# Fitting a nanobody to a META domain protein

The surface in question belongs to a META domain protein from the Terrabacteria group. The starting nanobody covers a loop rich in proline and histidine, neighbouring strands, and a rim of charged side chains.

Target sequence: MGRSGKKAVATVAVVAAVSMTATACQAKPAAEIVGKQWQITAIFDDPNLPHGVPDGTQAPTITLGQTTYTFADSCGNGSGSLQWKGEAVEFGAPEQTRSLDCSDQAQTYSERFHKIVAGEFTYKQDNNGLRMREMKDTKPGEDRRGWTATTSGYTEGR

Starting nanobody: QVQLVESGGGSVQPGESLRLSCQASGRDAGLDVMAWYRQAPGKQRELVARIFKPGFTDYGDSAWGRFTISRDNTRNTVYLQMTSLNVEDTAVYYCNGLKYNEENPYEGNSYWGRGTQVTVSS

Predicted starting complex, target first:
């Protein structure tokens, strides 16, 4: 039978150094951009060969929030992080949360969109149009990588 | 296989307007993307505007708010309406067209017109 003995257990208080990164400058996102569903109209993963959405495929959509974005296409949906920086915005890598069967053509376009969406972009918004252009030094006048979108929700008109 | 012919260039005074046209002809003249580029003397060629077959547009920074691109798919023609012209708009304006490769969507053919001169001077 063991005798009771008190052992002092030194509790090591782990002082969590709160690395308070200075809150990123709270840039006000444009009110007409946030909370809307944007339908992709073209990608510029190669600025010399920009591509509209292939016939017969569903255009990807993207909704921009304060700190996150969500996206959907015929191949599934997912989300990523955002950081607004005035007239610029940084997109974190997309994380697919649901996958659906889709055509080879749609999958190819979806993969191209997933690659182009991550990064830091300057943006312009006009009426129902949105342009994202990669924030990277290029020669003056050279096209930049990026994408365009619309909120018009174009169904075939009438 | 596609020929692009520009028209509508000329000399104008600052503040005036000009409309450029470009017609595609040949086999497969129904281009997936049509565009206007410009090149001023001593400068690199730059995008002015482009338009996709469904009608979606994309404008270069120098054209934003002053120029309008449009296309007529039945005539295989692209237009550039230029307003509020200034001397910095003086350049050769080139029509460009892209036709995607049906067998390899990451490839395509690019076609260029010979250009049309636009001169803005007082």
């Amino acid at each position: 039978m063991g005798r009771s003995g008190k052992k002092a257990v030194a509790t090591v208080a782990v002082v969590a150094a709160v690395s308070m990164t200075a809150t990123a400058c709270q840039a006000k996102p444009a009110a007409e951009i946030v909370g809307k569903q944007w339908q992709i109209t073209a990608i510029f993963d190669d600025p010399n060969l920009p591509h509209g959405v292939p016939d017969g495929t569903q255009a990807p959509t993207i909704t921009l929030g304060q700190t996150t974005y969500t996206f959907a296409d015929s191949c599934g949906n997912g989300s990523g992080s955002l950081q607004w920086k005035g007239e610029a915005v940084e997109f974190g890598a997309p994380e697919q949360t649901r996958s659906l069967d889709c055509s080879d053509q749609a999958q190819t376009y979806s993969e191209r969109f997933h690659k182009i969406v991550a990064g830091e972009f300057t943006y312009k918004q006009d009426n129902n149009g949105l342009r994202m252009r990669e924030m990277k030094d290029t020669k003056p006048g050279e096209d930049r990588r990026g994408w365009t979108a619309t909120t018009s929700g174009y169904t075939e008109g009438r | 296989q596609v020929q692009l012919v520009e028209s509508g260039g000329g000399s104008v005074q600052p503040g005036e307007s000009l409309r450029l046209s470009c017609q595609a002809s040949g086999r497969d003249a129904g281009l997936d993307v049509m565009a206007w580029y410009r090149q001023a003397p001593g400068k690199q060629r730059e995008l002015v505007a482009r338009i996709f077959k469904p009608g979606f547009t994309d404008y270069g920074d120098s054209a934003w708010g002053r120029f309008t691109i449009s296309r007529d798919n039945t005539r295989n023609t692209v237009y550039l309406q230029m307003t509020s012209l200034n001397v910095e708009d003086t350049a050769v304006y080139y029509c460009n067209g892209l036709k995607y490769n049906e067998e390899n969507p990451y490839e395509g053919n690019s076609y260029w017109g010979r250009g049309t001169q636009v001169t803005v001077s007082s």

All structures and binding effects here are predicted by computer, and none is measured in a laboratory. Numbering runs sequentially along each chain, without an antibody scheme; CDR1, CDR2 and CDR3 are the nanobody's variable loops. Residues belong to the binder unless marked as the target's. Each candidate is built on and compared with the baseline, the best design so far.

## Candidate 1: Phe52 to Val, Phe56 to Leu, Leu98 to Thr, Tyr106 to Thr

Problem: In CDR2, Phe52 rests on target Ala42, Phe44 and Pro50 through Gly52, and Phe56 on target Thr41 and Tyr154. In CDR3, Leu98 meets target Leu49 and Pro50, and Tyr106 target Thr108 and Arg112. Would these substitutions help or hurt?

Solution: Hurt, badly, by prediction. No reliable docking emerges, and the baseline stands. Shrinking all these side chains probably removes too much packing surface.

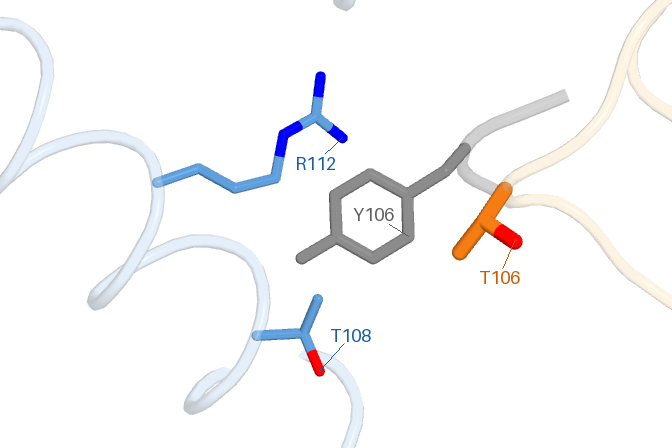
Binder Tyr106 to Thr overlaid near target Thr108 and Arg112, with the old side chain gray, the new orange and the target blue. Dashes in these pictures mark polar contacts in a single prediction; some don't hold up in repeat predictions, and the text doesn't count them.

## Candidate 2: Arg50 to Lys, Tyr100 to Thr, Tyr106 to His

Problem: Arg50 (CDR2) lies against target Phe44 and Pro50 and pairs with target Asp143, close to the like-charged target Arg133. Tyr100 (CDR3) covers target Leu49 and His51 and hydrogen-bonds to the target's Pro50 backbone. Tyr106 leans on target Thr108 and Arg112. Is this change favourable?

Solution: No, it is predicted to be very unfavourable, with no trustworthy complex. Threonine probably cannot match tyrosine's reach, though the other substitutions may contribute. The baseline stays.

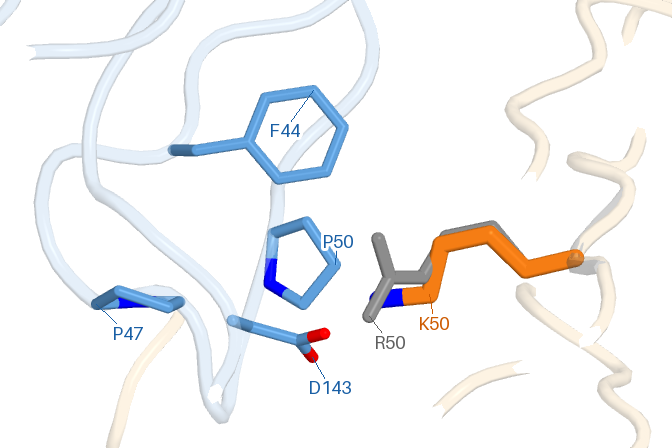
Binder Arg50 to Lys overlaid near target Phe44, Pro50 and Asp143.

## Candidate 3: Arg50 to Glu, Leu98 to Ile, Tyr100 to Glu, Tyr106 to Arg

Problem: Arg50 pairs with target Asp143, Leu98 and Tyr100 share target Leu49, and Tyr106 adjoins target Arg112. Does binding get worse or better?

Solution: Far worse in the prediction, which cannot place the binder confidently. Glu50 and Arg106 would each face a like charge, a plausible cause. Nothing carries forward.

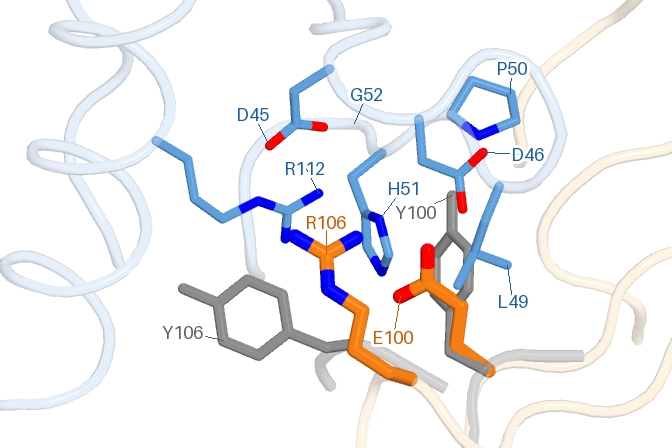
Binder Tyr106 to Arg and Tyr100 to Glu overlaid near target Leu49, His51 and Arg112.

## Candidate 4: Asp32 to Asn, Tyr100 to Lys, Asn101 to Gly, Asn109 to Tyr

Problem: Tyr100 holds the target's Leu49 to His51 stretch, while Asp32 (CDR1), Asn101 and Asn109 (CDR3) make no lasting contact. Gain, loss or wash?

Solution: A large predicted loss, leaving the docking uncertain and the baseline unchanged. Losing the tyrosine ring is the obvious suspect, although the other substitutions could reshape the loops.

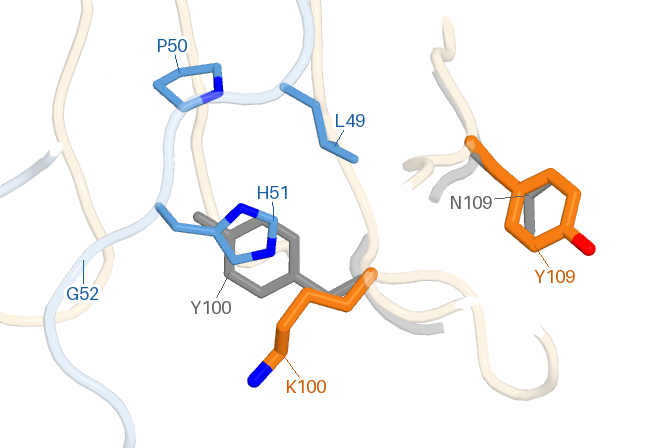
Binder Tyr100 to Lys and Asn109 to Tyr overlaid near target Leu49 through Gly52.

## Candidate 5: Leu31 to Phe, Val33 to Trp, Pro54 to Lys, Tyr106 to Asp

Problem: Leu31 (CDR1) and Pro54 (CDR2) have no steady partner, Val33 (CDR1) grazes target Pro50, and Tyr106 rests on target Thr108 and Arg112. Would these substitutions help or hurt?

Solution: Help, by prediction, and all four enter the baseline. Trp33 packs against target Pro50 and hydrogen-bonds to its backbone. Asp106 forms a salt bridge with target Arg112, despite sitting near target Asp45. Lys54 brushes target Tyr154 and its surroundings, while Phe31 stays uninvolved. Unchanged Lys53 now pairs with target Asp55, though Arg50, Phe52 and Leu98 lose some packing. The large ring and complementary charges probably outweigh those losses, but no substitution is tested alone.

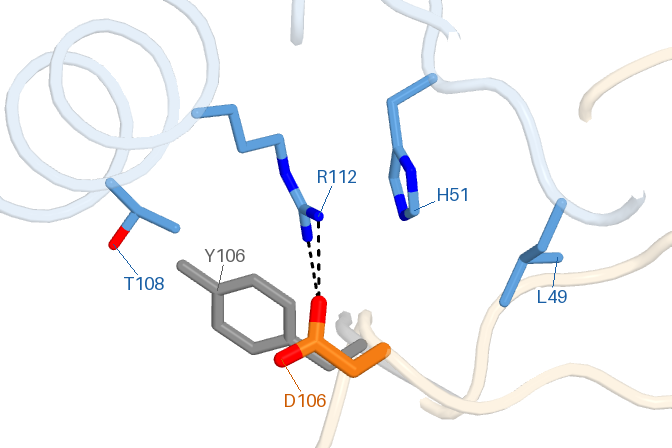
Binder Tyr106 to Asp near target Thr108 and Arg112.

## Candidate 6: Arg50 to Lys, Asp58 to Tyr, Tyr100 to Asp, Pro105 to Val

Problem: Arg50 touches target Pro50. Asp58 (CDR2) lies on target Phe44 and pairs with target Arg133. Tyr100 now hydrogen-bonds to the backbone of target Pro50 and Gly52, and the Pro105 backbone (CDR3) bonds to target His51. Is this change favourable?

Solution: No, the predicted penalty is large, and no dependable complex appears. Giving up a salt bridge while disturbing CDR3 may explain it. The baseline holds.

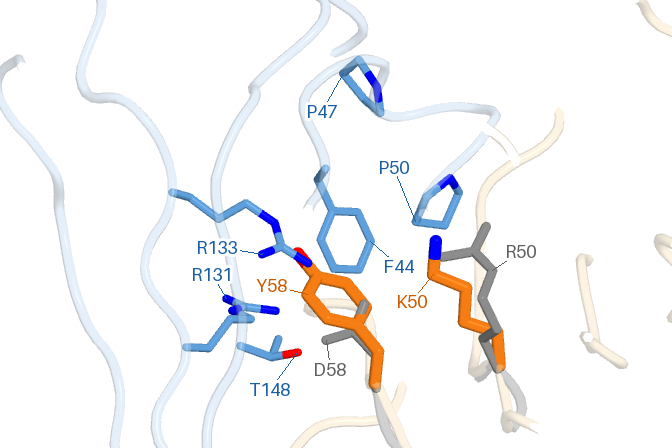
Binder Asp58 to Tyr and Arg50 to Lys overlaid near target Phe44, Pro50 and Arg133.

## Candidate 7: Gly30 to Ser, Arg50 to Ile, Phe56 to His

Problem: Gly30 (CDR1) has no steady contact, Arg50 rests on target Pro50, and Phe56 on target Thr41. Does binding get worse or better?

Solution: Better, the prediction says, and this becomes the baseline. His56 reaches target Tyr154 as well as Thr41, Ile50 lightly touches target Phe44 and Pro50, and Ser30 stays free. Phe52 packs on target Phe44, Asp58 gains target Thr148, and the backbone of framework Leu47 bonds to target Asp143. Asp106 no longer crowds target Asp45. An uncharged residue at 50 may suit its nonpolar neighbours, but the credit cannot be divided.

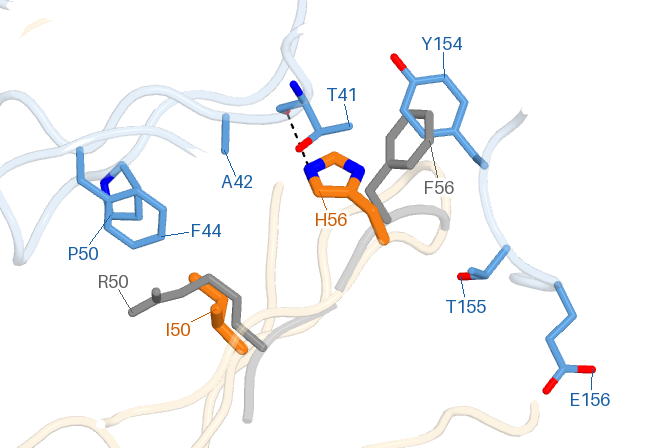
Binder Phe56 to His and Arg50 to Ile near target Thr41, Phe44, Pro50 and Tyr154.

## Candidate 8: Ile50 to Val, Lys54 to Ser, Pro105 to Gly

Problem: Ile50 skims target Phe44 and Pro50, Lys54 lies along target Tyr154, and Pro105 bonds to target His51. Gain, loss or wash?

Solution: A heavy predicted loss, without a credible docking. Shorter side chains probably surrender packing, and glycine may loosen a loop that proline stiffens. The baseline remains.

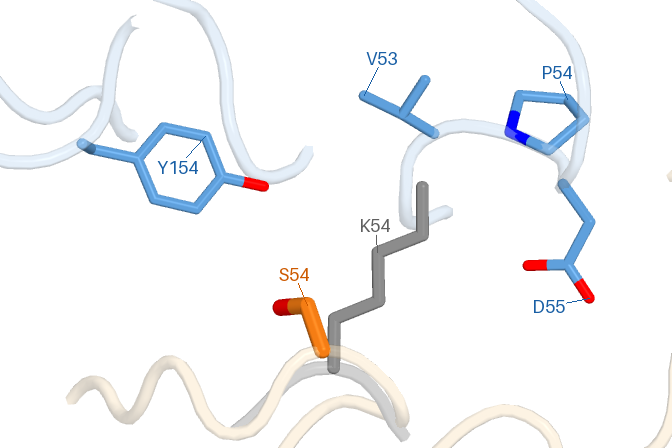
Binder Lys54 to Ser near target Pro54, Asp55 and Tyr154.

## Candidate 9: Gly55 to Val, Leu98 to Val, Tyr100 to Lys, Pro105 to Arg

Problem: Gly55 (CDR2) has no steady partner, while Leu98, Tyr100 and Pro105 line the target loop from Leu49 to Gly52. Would these substitutions help or hurt?

Solution: Hurt, severely, in the prediction, and the binder finds no settled position. Much of CDR3's fit to that loop is probably lost at once. None is kept.

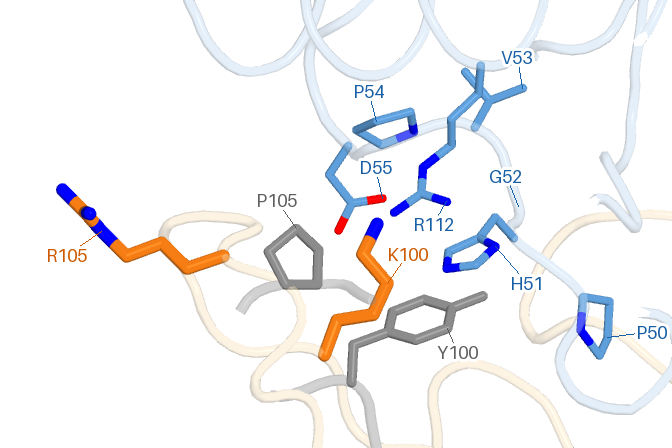
Binder Tyr100 to Lys and Pro105 to Arg near target Pro50, His51 and Arg112.

## Candidate 10: Trp33 to Tyr, Tyr59 to Gln, Tyr100 to Gly

Problem: Trp33 and Tyr100 both cover target Leu49 and bond to the target's Pro50 backbone. The Tyr59 backbone (CDR2) bonds to target Arg131. Is this change favourable?

Solution: No, it is predicted to be much worse, so the baseline stays. The binder docks differently: Tyr33 meets target Thr70, Gln59 bonds backbone to backbone with target Gln66, and Gly100 grazes target Arg98. Altering both rings plausibly releases the original site.

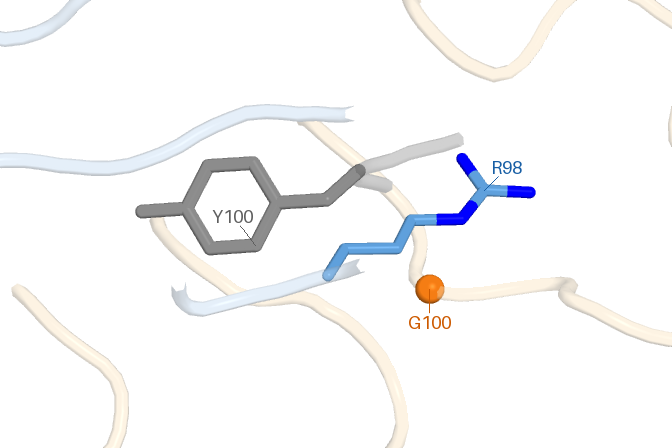
Binder Tyr100 to Gly near target Arg98, with the two binders superimposed.

## Candidate 11: Ile51 to Tyr, Gly55 to Ala, Gly108 to Asn

Problem: Ile51 and Gly55 (CDR2) make no lasting contact, and Gly108 (CDR3) just reaches target Leu49. Does binding get worse or better?

Solution: Much worse, as modelled, with no convincing complex, and the baseline is retained. The contacts do not explain this; altered loop shape is one possibility.

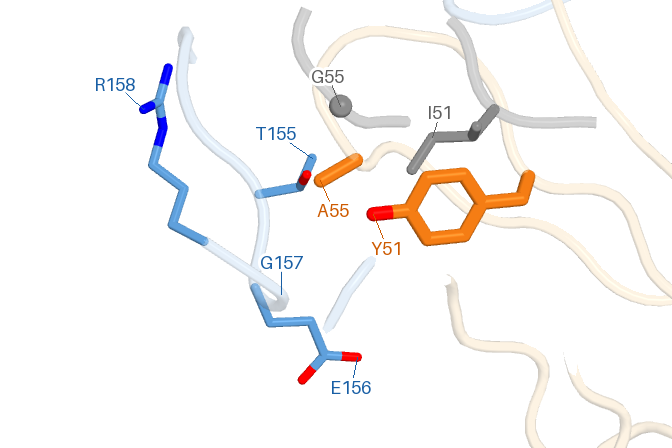
Binder Gly55 to Ala and Ile51 to Tyr with target Thr155 through Arg158.

## Candidate 12: Ile51 to Gln, Lys53 to Gln, Gly55 to Tyr, His56 to Met

Problem: Within CDR2, Lys53 pairs with target Asp55, His56 rests on target Thr41 and Tyr154, and Ile51 and Gly55 lack steady partners. Gain, loss or wash?

Solution: A large predicted loss, so nothing is adopted. The binder shifts, with Gln53 bonding to target Ser79 and Thr97 and the other new residues making no stable contact. Losing the charge pair and ring may unseat CDR2.

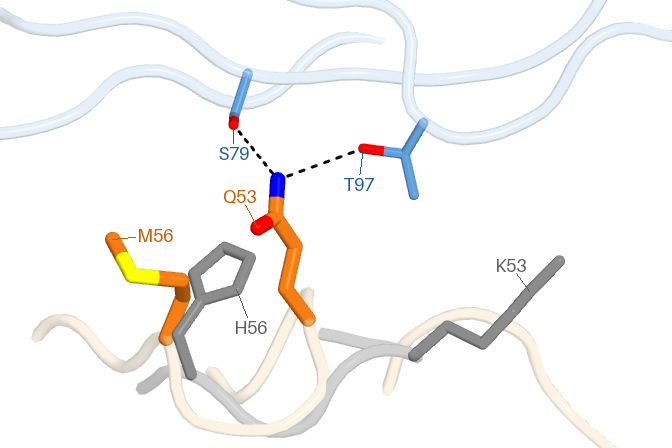
Binder Lys53 to Gln and His56 to Met with target Ser79 and Thr97, the two binders superimposed.

## Candidate 13: Ile50 to Val, Tyr59 to Asp, Glu107 to Tyr

Problem: Ile50 brushes target Phe44 and Pro50, the Tyr59 backbone bonds to target Arg131, and Glu107 (CDR3) skims target Leu49. Would these substitutions help or hurt?

Solution: Hurt, greatly, by prediction, with no reliable docking. Such light or backbone contacts offer little explanation, although Val50 also appears in candidate 8. The baseline continues.

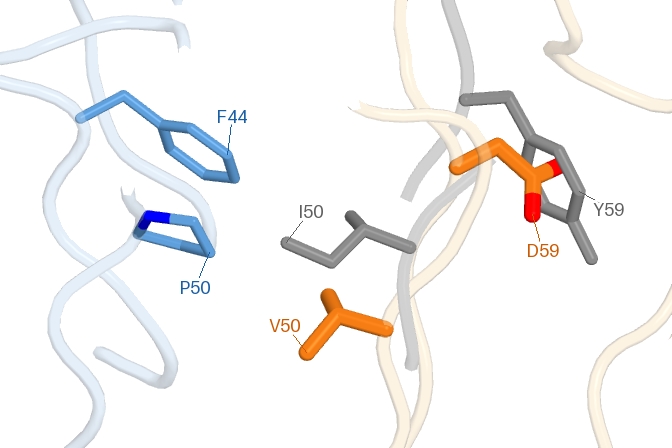
Binder Tyr59 to Asp and Ile50 to Val with target Phe44 and Pro50.

## Candidate 14: Trp33 to Val, His56 to Phe, Glu103 to Gly

Problem: Trp33 holds target Leu49 and Pro50, His56 spans target Thr41 and Tyr154, and Glu103 (CDR3) has no steady contact. Is this change favourable?

Solution: No, it is predicted to be far worse, and the baseline stands. Val33 only grazes target Pro50, Phe56 keeps just target Thr41, and Gly103 stays free. Ile50 packs more closely, but Leu47 loses target Asp143 and Asp58 loses target Phe44. These reversions suggest that Trp33, His56 or both matter.

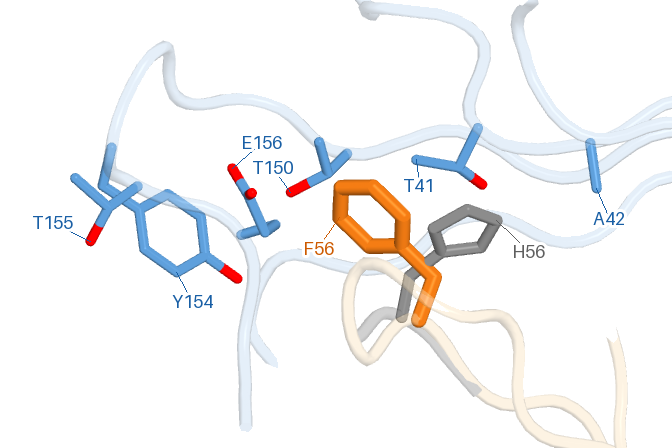
Binder His56 to Phe near target Thr41 and Tyr154.

## Candidate 15: Phe52 to Tyr, Leu98 to Asp, Tyr100 to Gln, Asp106 to Asn

Problem: Phe52 nestles among target Ala42, Phe44, Pro50 and Gly52. Leu98 and Tyr100 cover target Leu49, and Asp106 pairs with target Arg112. Does binding get worse or better?

Solution: Far worse in the prediction, which yields no trustworthy complex. Polar groups on a greasy patch and a lost salt bridge are likely causes. The baseline is unchanged.

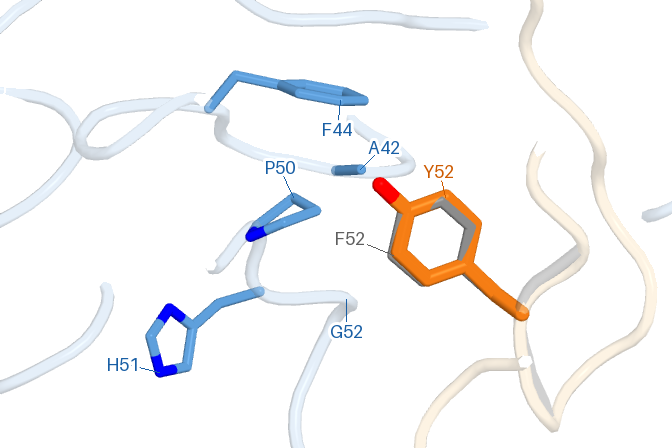
Binder Phe52 to Tyr overlaid near target Ala42, Phe44 and Pro50.

## What the target wants

Candidate 7 is the best design, predicted to be far better than the start and to have a confidently placed interface. It carries Gly30 to Ser, Leu31 to Phe, Val33 to Trp, Arg50 to Ile, Pro54 to Lys, Phe56 to His and Tyr106 to Asp.

Final nanobody: QVQLVESGGGSVQPGESLRLSCQASGRDASFDWMAWYRQAPGKQRELVAIIFKKGHTDYGDSAWGRFTISRDNTRNTVYLQMTSLNVEDTAVYYCNGLKYNEENPDEGNSYWGRGTQVTVSS

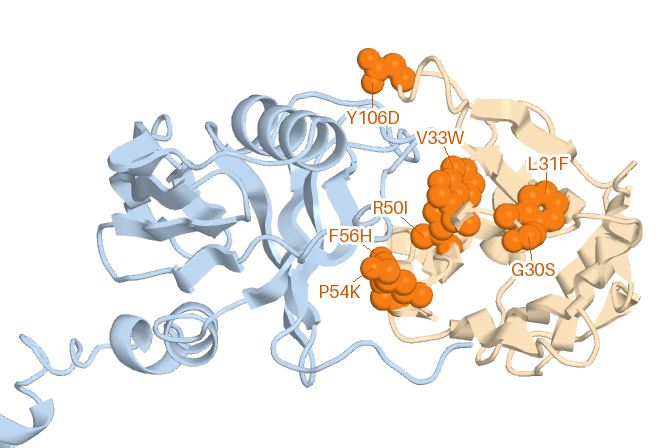
The final complex, with the target pale blue, the binder pale orange and side chains that differ from the start as orange spheres.

The predictions favour large rings around the target's Leu49 to Gly52 loop: Trp33 and Tyr100, which combine packing with hydrogen bonds to its backbone, and nonpolar Phe52. Leu98 and Pro105 complete that grip, with uncharged Ile50 nearby. His56 and Lys54 cover target Tyr154.

Around this centre, they favour complementary charges: Lys53 for target Asp55, Asp106 for target Arg112, Asp58 for target Arg131 and Arg133, and framework Asp61 for target Arg131 and Arg144. Framework Trp64 adds packing on target Lys124, Asp126 and Arg131.

They argue against shrinking the central rings, charging positions 98 and 100, or facing target charges with like ones. Every candidate replacing Tyr100 fares far worse in prediction, as does every one replacing Ile51 or Gly55, despite that pair's lack of steady contacts. Because substitutions always come in groups, these preferences remain inferences.